# Side-chain replacements in a minibinder against an excisionase family protein

The target is a bacterial excisionase family DNA binding protein.

Target sequence: MRSAPKPASVTIAELAEQWGCSDKTVRRLISSGQLPAYRVGKRLIRILQEDADSFARRIPSAKVVA

Starting binder sequence: SNISKDEFLERFNETVDALAKQVAEDPSMASIFEDVLLLMGDMLEHSKMSKKEKKEVKKEIKKKLKKLKDKDAKKVAKKFLKEFN

The predicted pose of the binder on its target:
């Protein structure tokens, strides 16, 4: 459930920028099943911000993902 | 990102301590521990730290992970370290 003013969903590139990591790392998290994602059209993958935030909360460092 | 060497290490150590404890309590947490280590390694490479600072951080990361005591957490750390230079 959303509790903050962020976009409802993001692309892989947007999340990588948000976290300060590579697109490859975000894709790895998706393929490993740790980060839920869904397809829009043929090739666009989006991640719900709520799911990204939920994953990030398992990391005790808000600064790394905030 | 403009995170300092010391700030990164502080966050890394806190994260490892928390996740290693969770793995000790619930071994199914091993997969998320591995993925978080991969994420933080990538964040280090993406950071604006100098090459020298990144090398120093990597040395400290290796030292921290080699000190883990829990059997399942050690397995995760060993797997991560195989690809971590």
């Amino acid at each position: 459930m959303r509790s903050a003013p962020k976009p409802a969903s993001v692309t892989i590139a947007e999340l990588a920028e948000q976290w300060g990591c590579s697109d490859k790392t975000v894709r790895r998290l998706i393929s490993s099943g740790q980060l839920p994602a869904y397809r829009v059209g043929k090739r666009l993958i989006r991640i719900l911000q709520e799911d990204a935030d939920s994953f990030a909360r398992r990391i005790p460092s808000a600064k790394v993902v905030a | 990102s403009n995170i300092s060497k010391d700030e990164f290490l502080e966050r890394f150590n806190e994260t490892v301590d928390a996740l290693a404890k969770q793995v000790a309590e619930d071994p199914s947490m091993a997969s998320i521990f591995e993925d978080v280590l991969l994420l933080m390694g990538d964040m280090l490479e993406h950071s604006k730290m100098s090459k020298k600072e990144k090398k120093e951080v990597k040395k400290e990361i290796k030292k921290k992970l080699k000190k883990l005591k829990d059997k399942d957490a050690k397995k995760v750390a060993k797997k991560f370290l195989k690809e971590f230079n």

All structures and binding outcomes here are predictions drawn from a modeled interface, not measurements.

## Helix 1 and the middle of helix 2

Once L19A is introduced into helix 1 of the starting binder, the predicted interaction with the target weakens. Neither Leu19 nor the alanine holds a steady contact with the target, so contacts do not explain the loss. The larger side chain may help support the binder's own fold. Leu19 is retained.

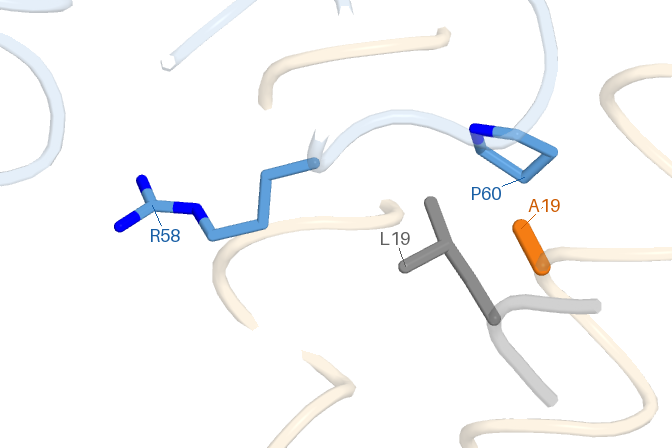
L19A near target Arg58 and Pro60, with the old side chain in gray, the new one in orange and target residues in blue. Throughout, dashed lines are the polar contacts of just the one model drawn; the discussion ignores those that don't recur across predictions.

With L38A/M40F, predicted affinity falls far below that of the best design so far, still the starting sequence. In helix 2, binder Leu38 lies against target Arg28, while Met40 has no consistent partner. The variant cannot be placed reliably on the target. Lost packing and added bulk could each contribute, and neither replacement is kept.

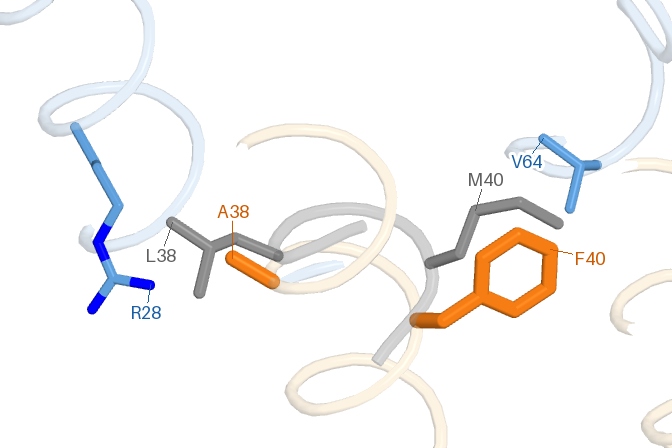
L38A/M40F, shown with target Arg28 and Val64.

Carrying R11L, the binder is expected to attach less firmly. Its Arg11 rests against target Ser61, and the leucine variant has no dependable bound model. A long, polar side chain may suit this stretch of the target better than a shorter, hydrophobic one. Arg11 stays.

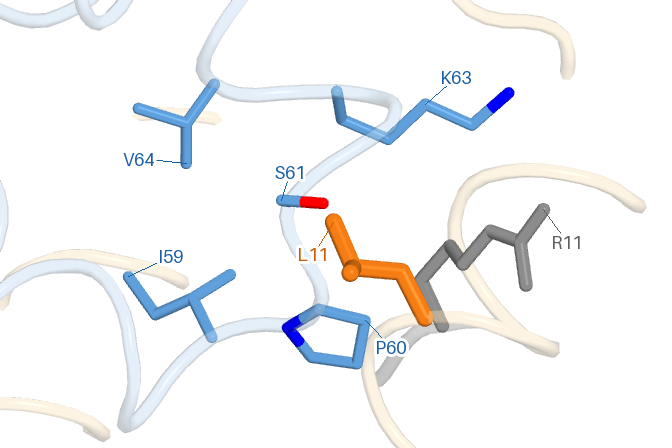
R11L beside target Ile59, Pro60, Ser61, Lys63 and Val64.

Once E14A is introduced, the modeled interaction persists essentially unaltered. Binder Glu14 has no stable target contact, and alanine only grazes target Ser61. The carboxylate appears to contribute little, but removing it brings no clear gain, so the replacement is not adopted.

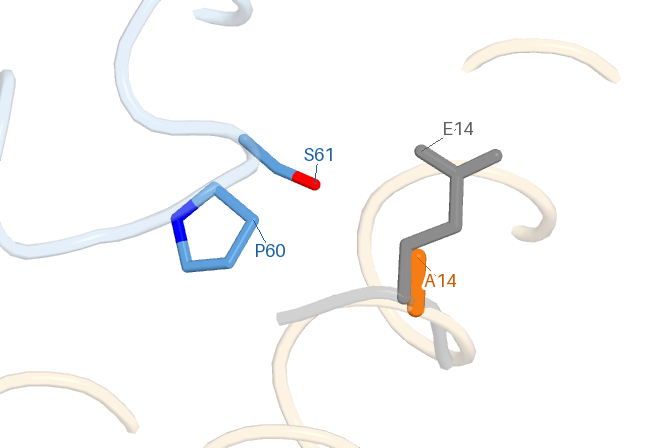
E14A near target Pro60 and Ser61.

## The target-facing side of helix 2 and positions on helix 1

For H46D, computed affinity declines sharply from the best design so far. Binder His46 sits against the target loop formed by Gly20, Cys21 and Ser22, whereas the variant's placement is uncertain. A negative charge may be poorly tolerated beside this loop, and the design is set aside.

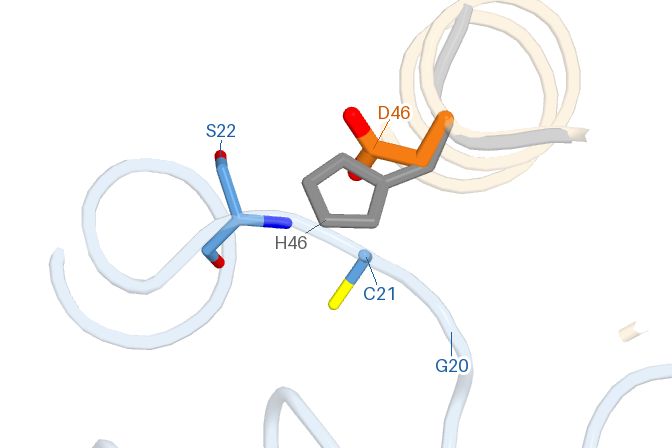
H46D laid onto the earlier design's pose, with target Gly20, Cys21 and Ser22.

Carrying L39D, the binder is predicted to attach far less firmly. Its Leu39 nestles against target Cys21 and Thr25, and no reliable complex emerges with aspartate. The likely cost is that of stripping water from a charged group where a hydrophobic side chain used to fit. Leu39 remains.

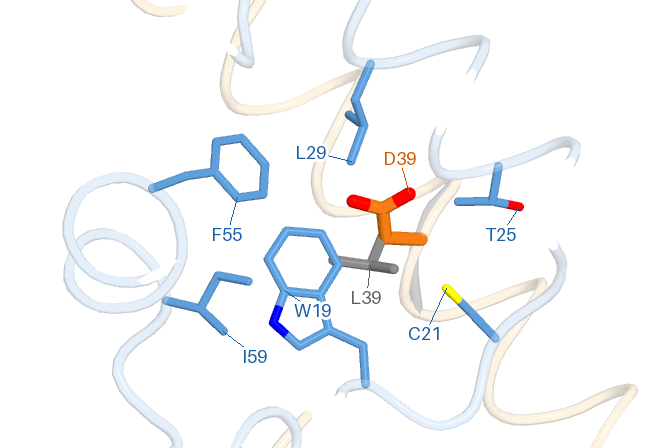
L39D superposed on the earlier design's pose, among target Trp19, Cys21, Thr25, Leu29, Phe55 and Ile59.

Once E7A/V36A is introduced, the predicted interaction weakens. Binder Glu7 makes no lasting target contact, while Val36 meets target Ile59. The variant's binding mode is unresolved. Trimming the hydrophobic contact is a plausible cause, although the two replacements are not tested separately. Both are dropped.

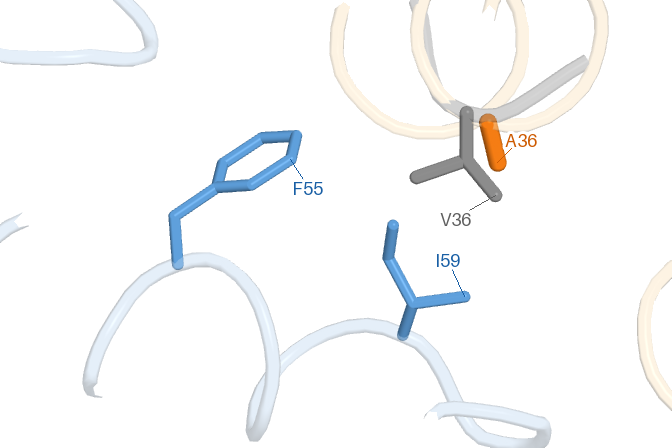
V36A with target Phe55 and Ile59.

With E14D, predicted affinity shows no real departure from the best design so far. Neither acidic side chain engages the target steadily. Binder Thr15 loses its contact with target Ile59 at little apparent cost, and the starting sequence remains the reference.

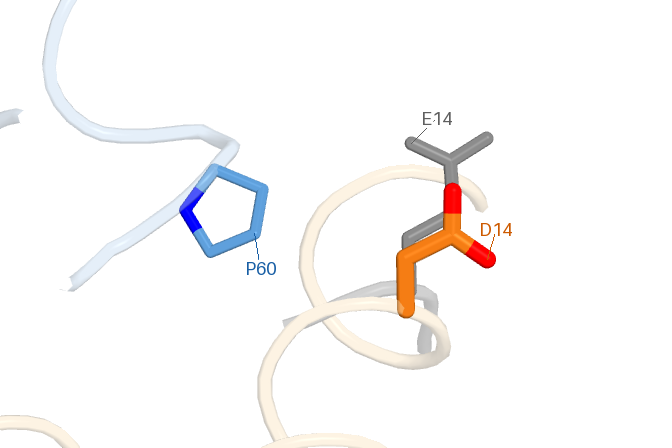
E14D near target Pro60.

Carrying M43Q, the binder is expected to attach more firmly. Its Met43 lies against target Trp19 and Val64, whereas glutamine forms a hydrogen bond to the backbone of Trp19. Glutamine has a similar reach but ends in an amide, and satisfying a polar backbone group seems to be worth more here than the methionine's packing. M43Q is carried forward.

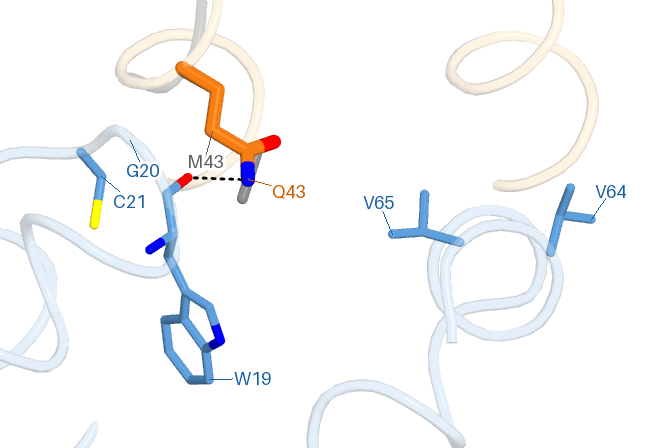
M43Q beside target Trp19, Gly20, Cys21, Val64 and Val65.

## The ends and flanks of helix 2

Once I32F/H46N is added to the M43Q design, the modeled interaction strengthens greatly. Binder Ile32 touches target Gln34 and Arg58; phenylalanine keeps those partners and also reaches Phe55 and Ile59. At the other end of the helix, Asn46 only brushes the target's Gly20, Cys21 and Ser22, against which histidine had packed. Binder Ser31 also loses its hydrogen bond to target Gln34.

Fuller coverage of a hydrophobic patch by the aromatic ring is a reasonable explanation, but neither replacement can be credited alone. Both are carried forward.

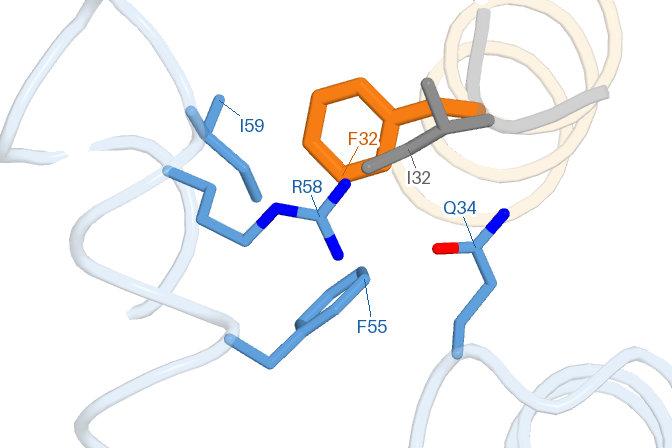
I32F among target Gln34, Phe55, Arg58 and Ile59.

For L19F/D42N, computed affinity drops far below the best design so far. In that design, binder Leu19 now contacts target Pro60, and binder Asp42 lies against target Cys21 and Ser22, hydrogen bonding to Thr25 and to both the backbone and side chain of Ser22. The variant yields no trustworthy complex. An amide may accept these bonds less well than a carboxylate, or the new ring may crowd Pro60. Neither replacement is kept.

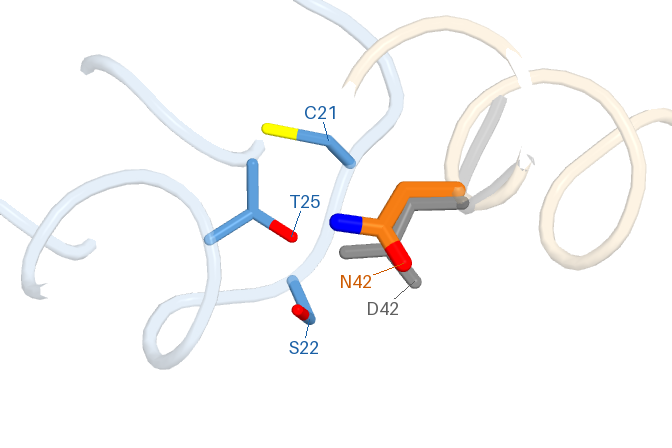
D42N laid onto the earlier design's pose, with target Cys21, Ser22 and Thr25.

Carrying E45K, the binder is predicted to hold the target less firmly. Neither side chain has a steady partner on the target, so direct contacts offer no explanation. The charge reversal might be unfavorable near a target rich in arginine and lysine, or within the lysine-rich binder itself. Glu45 stays.

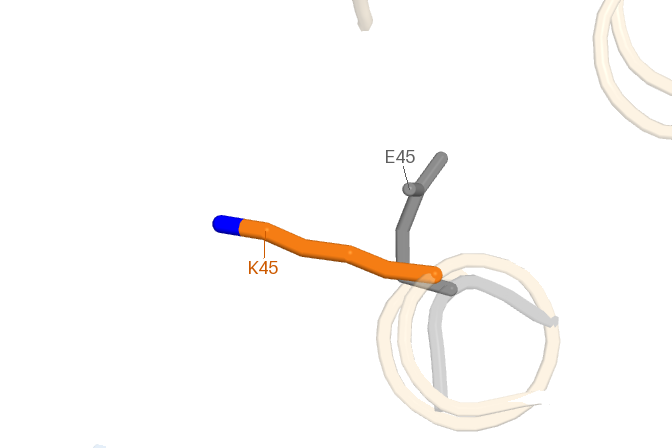
E45K, with no target residue close enough to be drawn.

Once G41A is introduced, the predicted interaction strengthens. Binder position 41 has no persistent target contact before or after, but nearby Leu39 gains packing against target Phe55. Alanine favors a helix much more than glycine does, so the benefit may come from steadying helix 2. G41A joins I32F/M43Q/H46N in the best design so far.

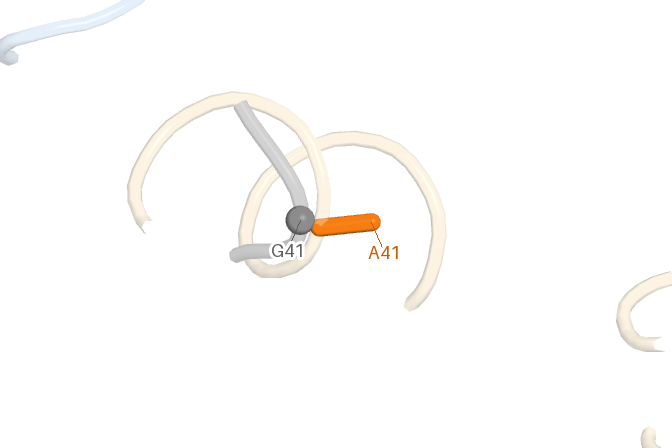
G41A, with no target residue within drawing range.

## Helix 2 opposite target Ser22 to Gln34

With D35S/M40Y, predicted affinity declines steeply from the best design so far. Binder Asp35 fits against target Leu29 and Gln34 and hydrogen bonds to Ser32 and Gln34. Serine only skims these residues and Phe55, while binder Tyr40 grazes target Ala62, where methionine had no steady contact.

Elsewhere, binder Ser31 gains a hydrogen bond to target Gln34, binder Leu39 reaches target Trp19, and binder Asn46 trades contact with target Cys21 for a bond to the Gly20 backbone. These gains may fail to offset the lost aspartate bonds, although the tyrosine could also be costly. The pair is discarded.

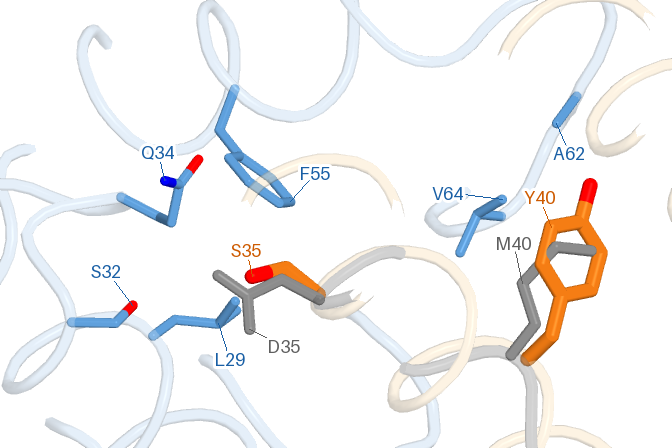
D35S/M40Y with target Leu29, Ser32, Gln34, Phe55, Ala62 and Val64.

Carrying F32W/D35N, the binder is expected to attach much less firmly. Tryptophan touches target Gln34, Phe55 and Arg58, plus Ile59, which Phe32 no longer contacts in the best design so far. Asparagine preserves the partners and hydrogen bonds of Asp35. Binder Ser31 bonds to target Gln34 and binder Gln43 meets target Val64, but binder Leu39 loses target Phe55.

The contacts hardly account for so large a loss. The missing charge or the bulkier ring may be responsible, and neither replacement is adopted.

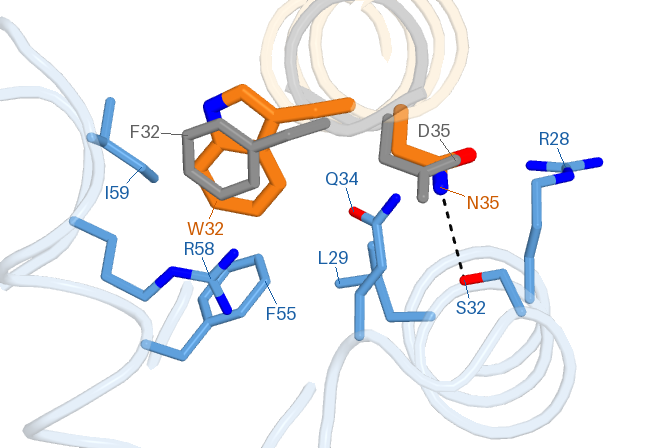
F32W/D35N among target Arg28, Leu29, Ser32, Gln34, Phe55, Arg58 and Ile59.

Once L38W/M40I is introduced, the modeled interaction weakens. Binder Trp38 lies against target Arg28 as leucine does, and binder Ile40 and Gln43 both pick up target Val64. Binder Ser31 and Asn46 gain hydrogen bonds to target Gln34 and the Gly20 backbone, respectively, while binder Leu39 and Asn46 lose their respective packing against target Phe55 and Cys21. The helix may be seated less favorably despite its new contacts. Leu38 and Met40 are retained.

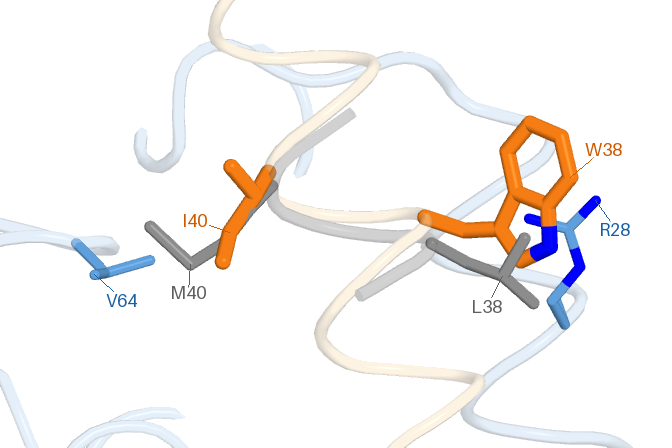
L38W/M40I beside target Arg28 and Val64.

For D35Y, computed affinity falls far short of the best design so far. Tyrosine lies against target Leu29, Ser32 and Gln34 but makes none of the aspartate's hydrogen bonds. Binder Ser31 again bonds to target Gln34, and binder Leu39 parts from target Phe55. This single replacement suggests that the site prefers a compact, charged hydrogen bond acceptor to a large ring. Asp35 stays.

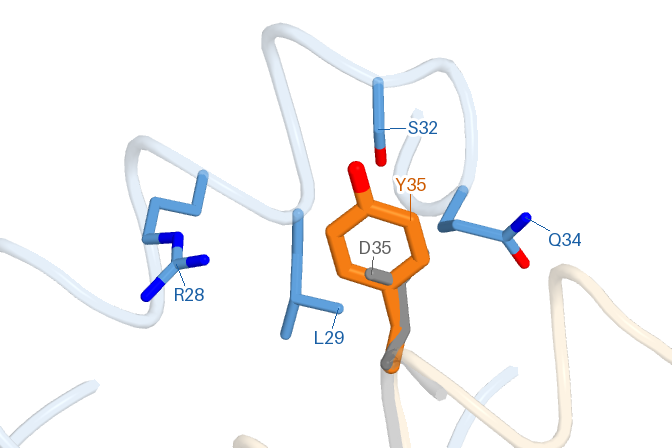
D35Y with target Arg28, Leu29, Ser32 and Gln34.

Carrying D42L, the binder is predicted to attach far less firmly. Its Asp42 sits against target Cys21, Ser22 and Thr25, bonding to the serine and threonine hydroxyls and to the Ser22 backbone. The variant cannot be positioned with confidence. Leucine is similarly branched but its side chain cannot hydrogen bond, which probably leaves these polar groups unsatisfied. Asp42 is kept.

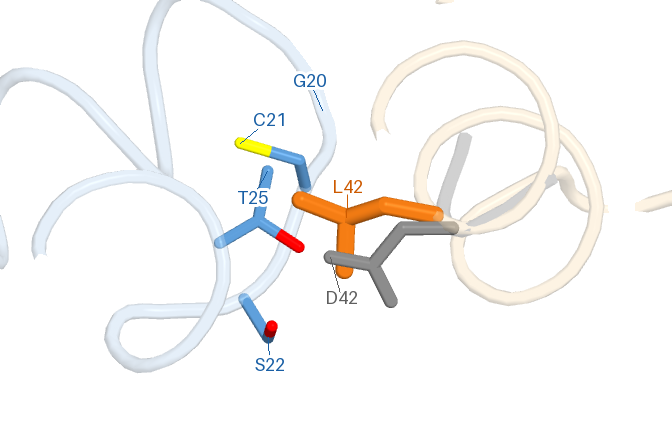
D42L superposed on the earlier design's pose, with target Gly20, Cys21, Ser22 and Thr25.

Once S31D/D35N is introduced, the predicted interaction weakens greatly. Binder position 31 only brushes target Gln34, whether as serine or aspartate. Binder Asn35 keeps the contact with target Leu29 and the bond to Ser32 but loses Gln34. Binder Asn46 gains a bond to the target's Gly20 backbone, while binder Leu39 loses target Phe55. A carboxylate one helical turn away apparently cannot stand in for Asp35, though S31D may carry its own cost. Both replacements are dropped.

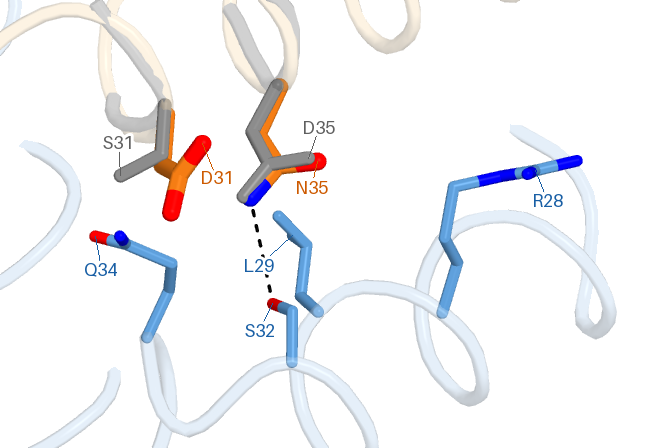
S31D/D35N near target Arg28, Leu29, Ser32 and Gln34.

## The interface as a whole

The best design overall carries I32F/G41A/M43Q/H46N. It is predicted to bind far better than the starting binder, and its interface is modeled with confidence.

Final binder sequence: SNISKDEFLERFNETVDALAKQVAEDPSMASFFEDVLLLMADQLENSKMSKKEKKEVKKEIKKKLKKLKDKDAKKVAKKFLKEFN

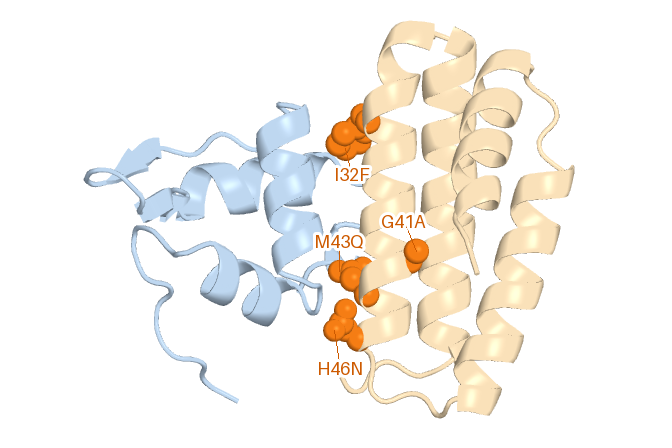
The whole final complex, with the target in pale blue, the binder in pale orange and the side chains that differ from the start as orange spheres.

The predictions favor a binder whose helix 2 presents aspartates at positions 35 and 42. Asp35 hydrogen bonds to target Ser32 and Gln34, and Asp42 to target Ser22 and Thr25. Every design that replaces either fares far worse, including those with asparagine, although asparagine is only tested alongside another replacement.

Around these aspartates, the models favor hydrophobic side chains: Phe32 against target Gln34, Phe55 and Arg58; Val36 against target Ile59; Leu38 against target Arg28; and Leu39 against target Cys21, Thr25 and Phe55. Farther along, neutral amides fit, with Gln43 bonding to the backbone of target Trp19 and Asn46 resting against target Cys21. The predicted benefit of Phe32 and Asn46 is known only as a pair.

On helix 1, the predictions favor keeping Arg11, which in the final model bonds to the backbone of target Lys63 and lies along Lys63 and Val64. Binder Ala18 and Leu19 cover target Pro60, while binder position 14 tolerates both alanine and aspartate. Positions without direct contacts also matter, with alanine preferred to glycine at 41 and glutamate to lysine at 45.

The predictions argue against aspartate at binder positions 39 and 46, and give no support to shrinking the hydrophobic contact residues or installing tryptophan at 32 or 38. Above all, they disfavor giving up either carboxylate at 35 or 42, even where new contacts appear elsewhere.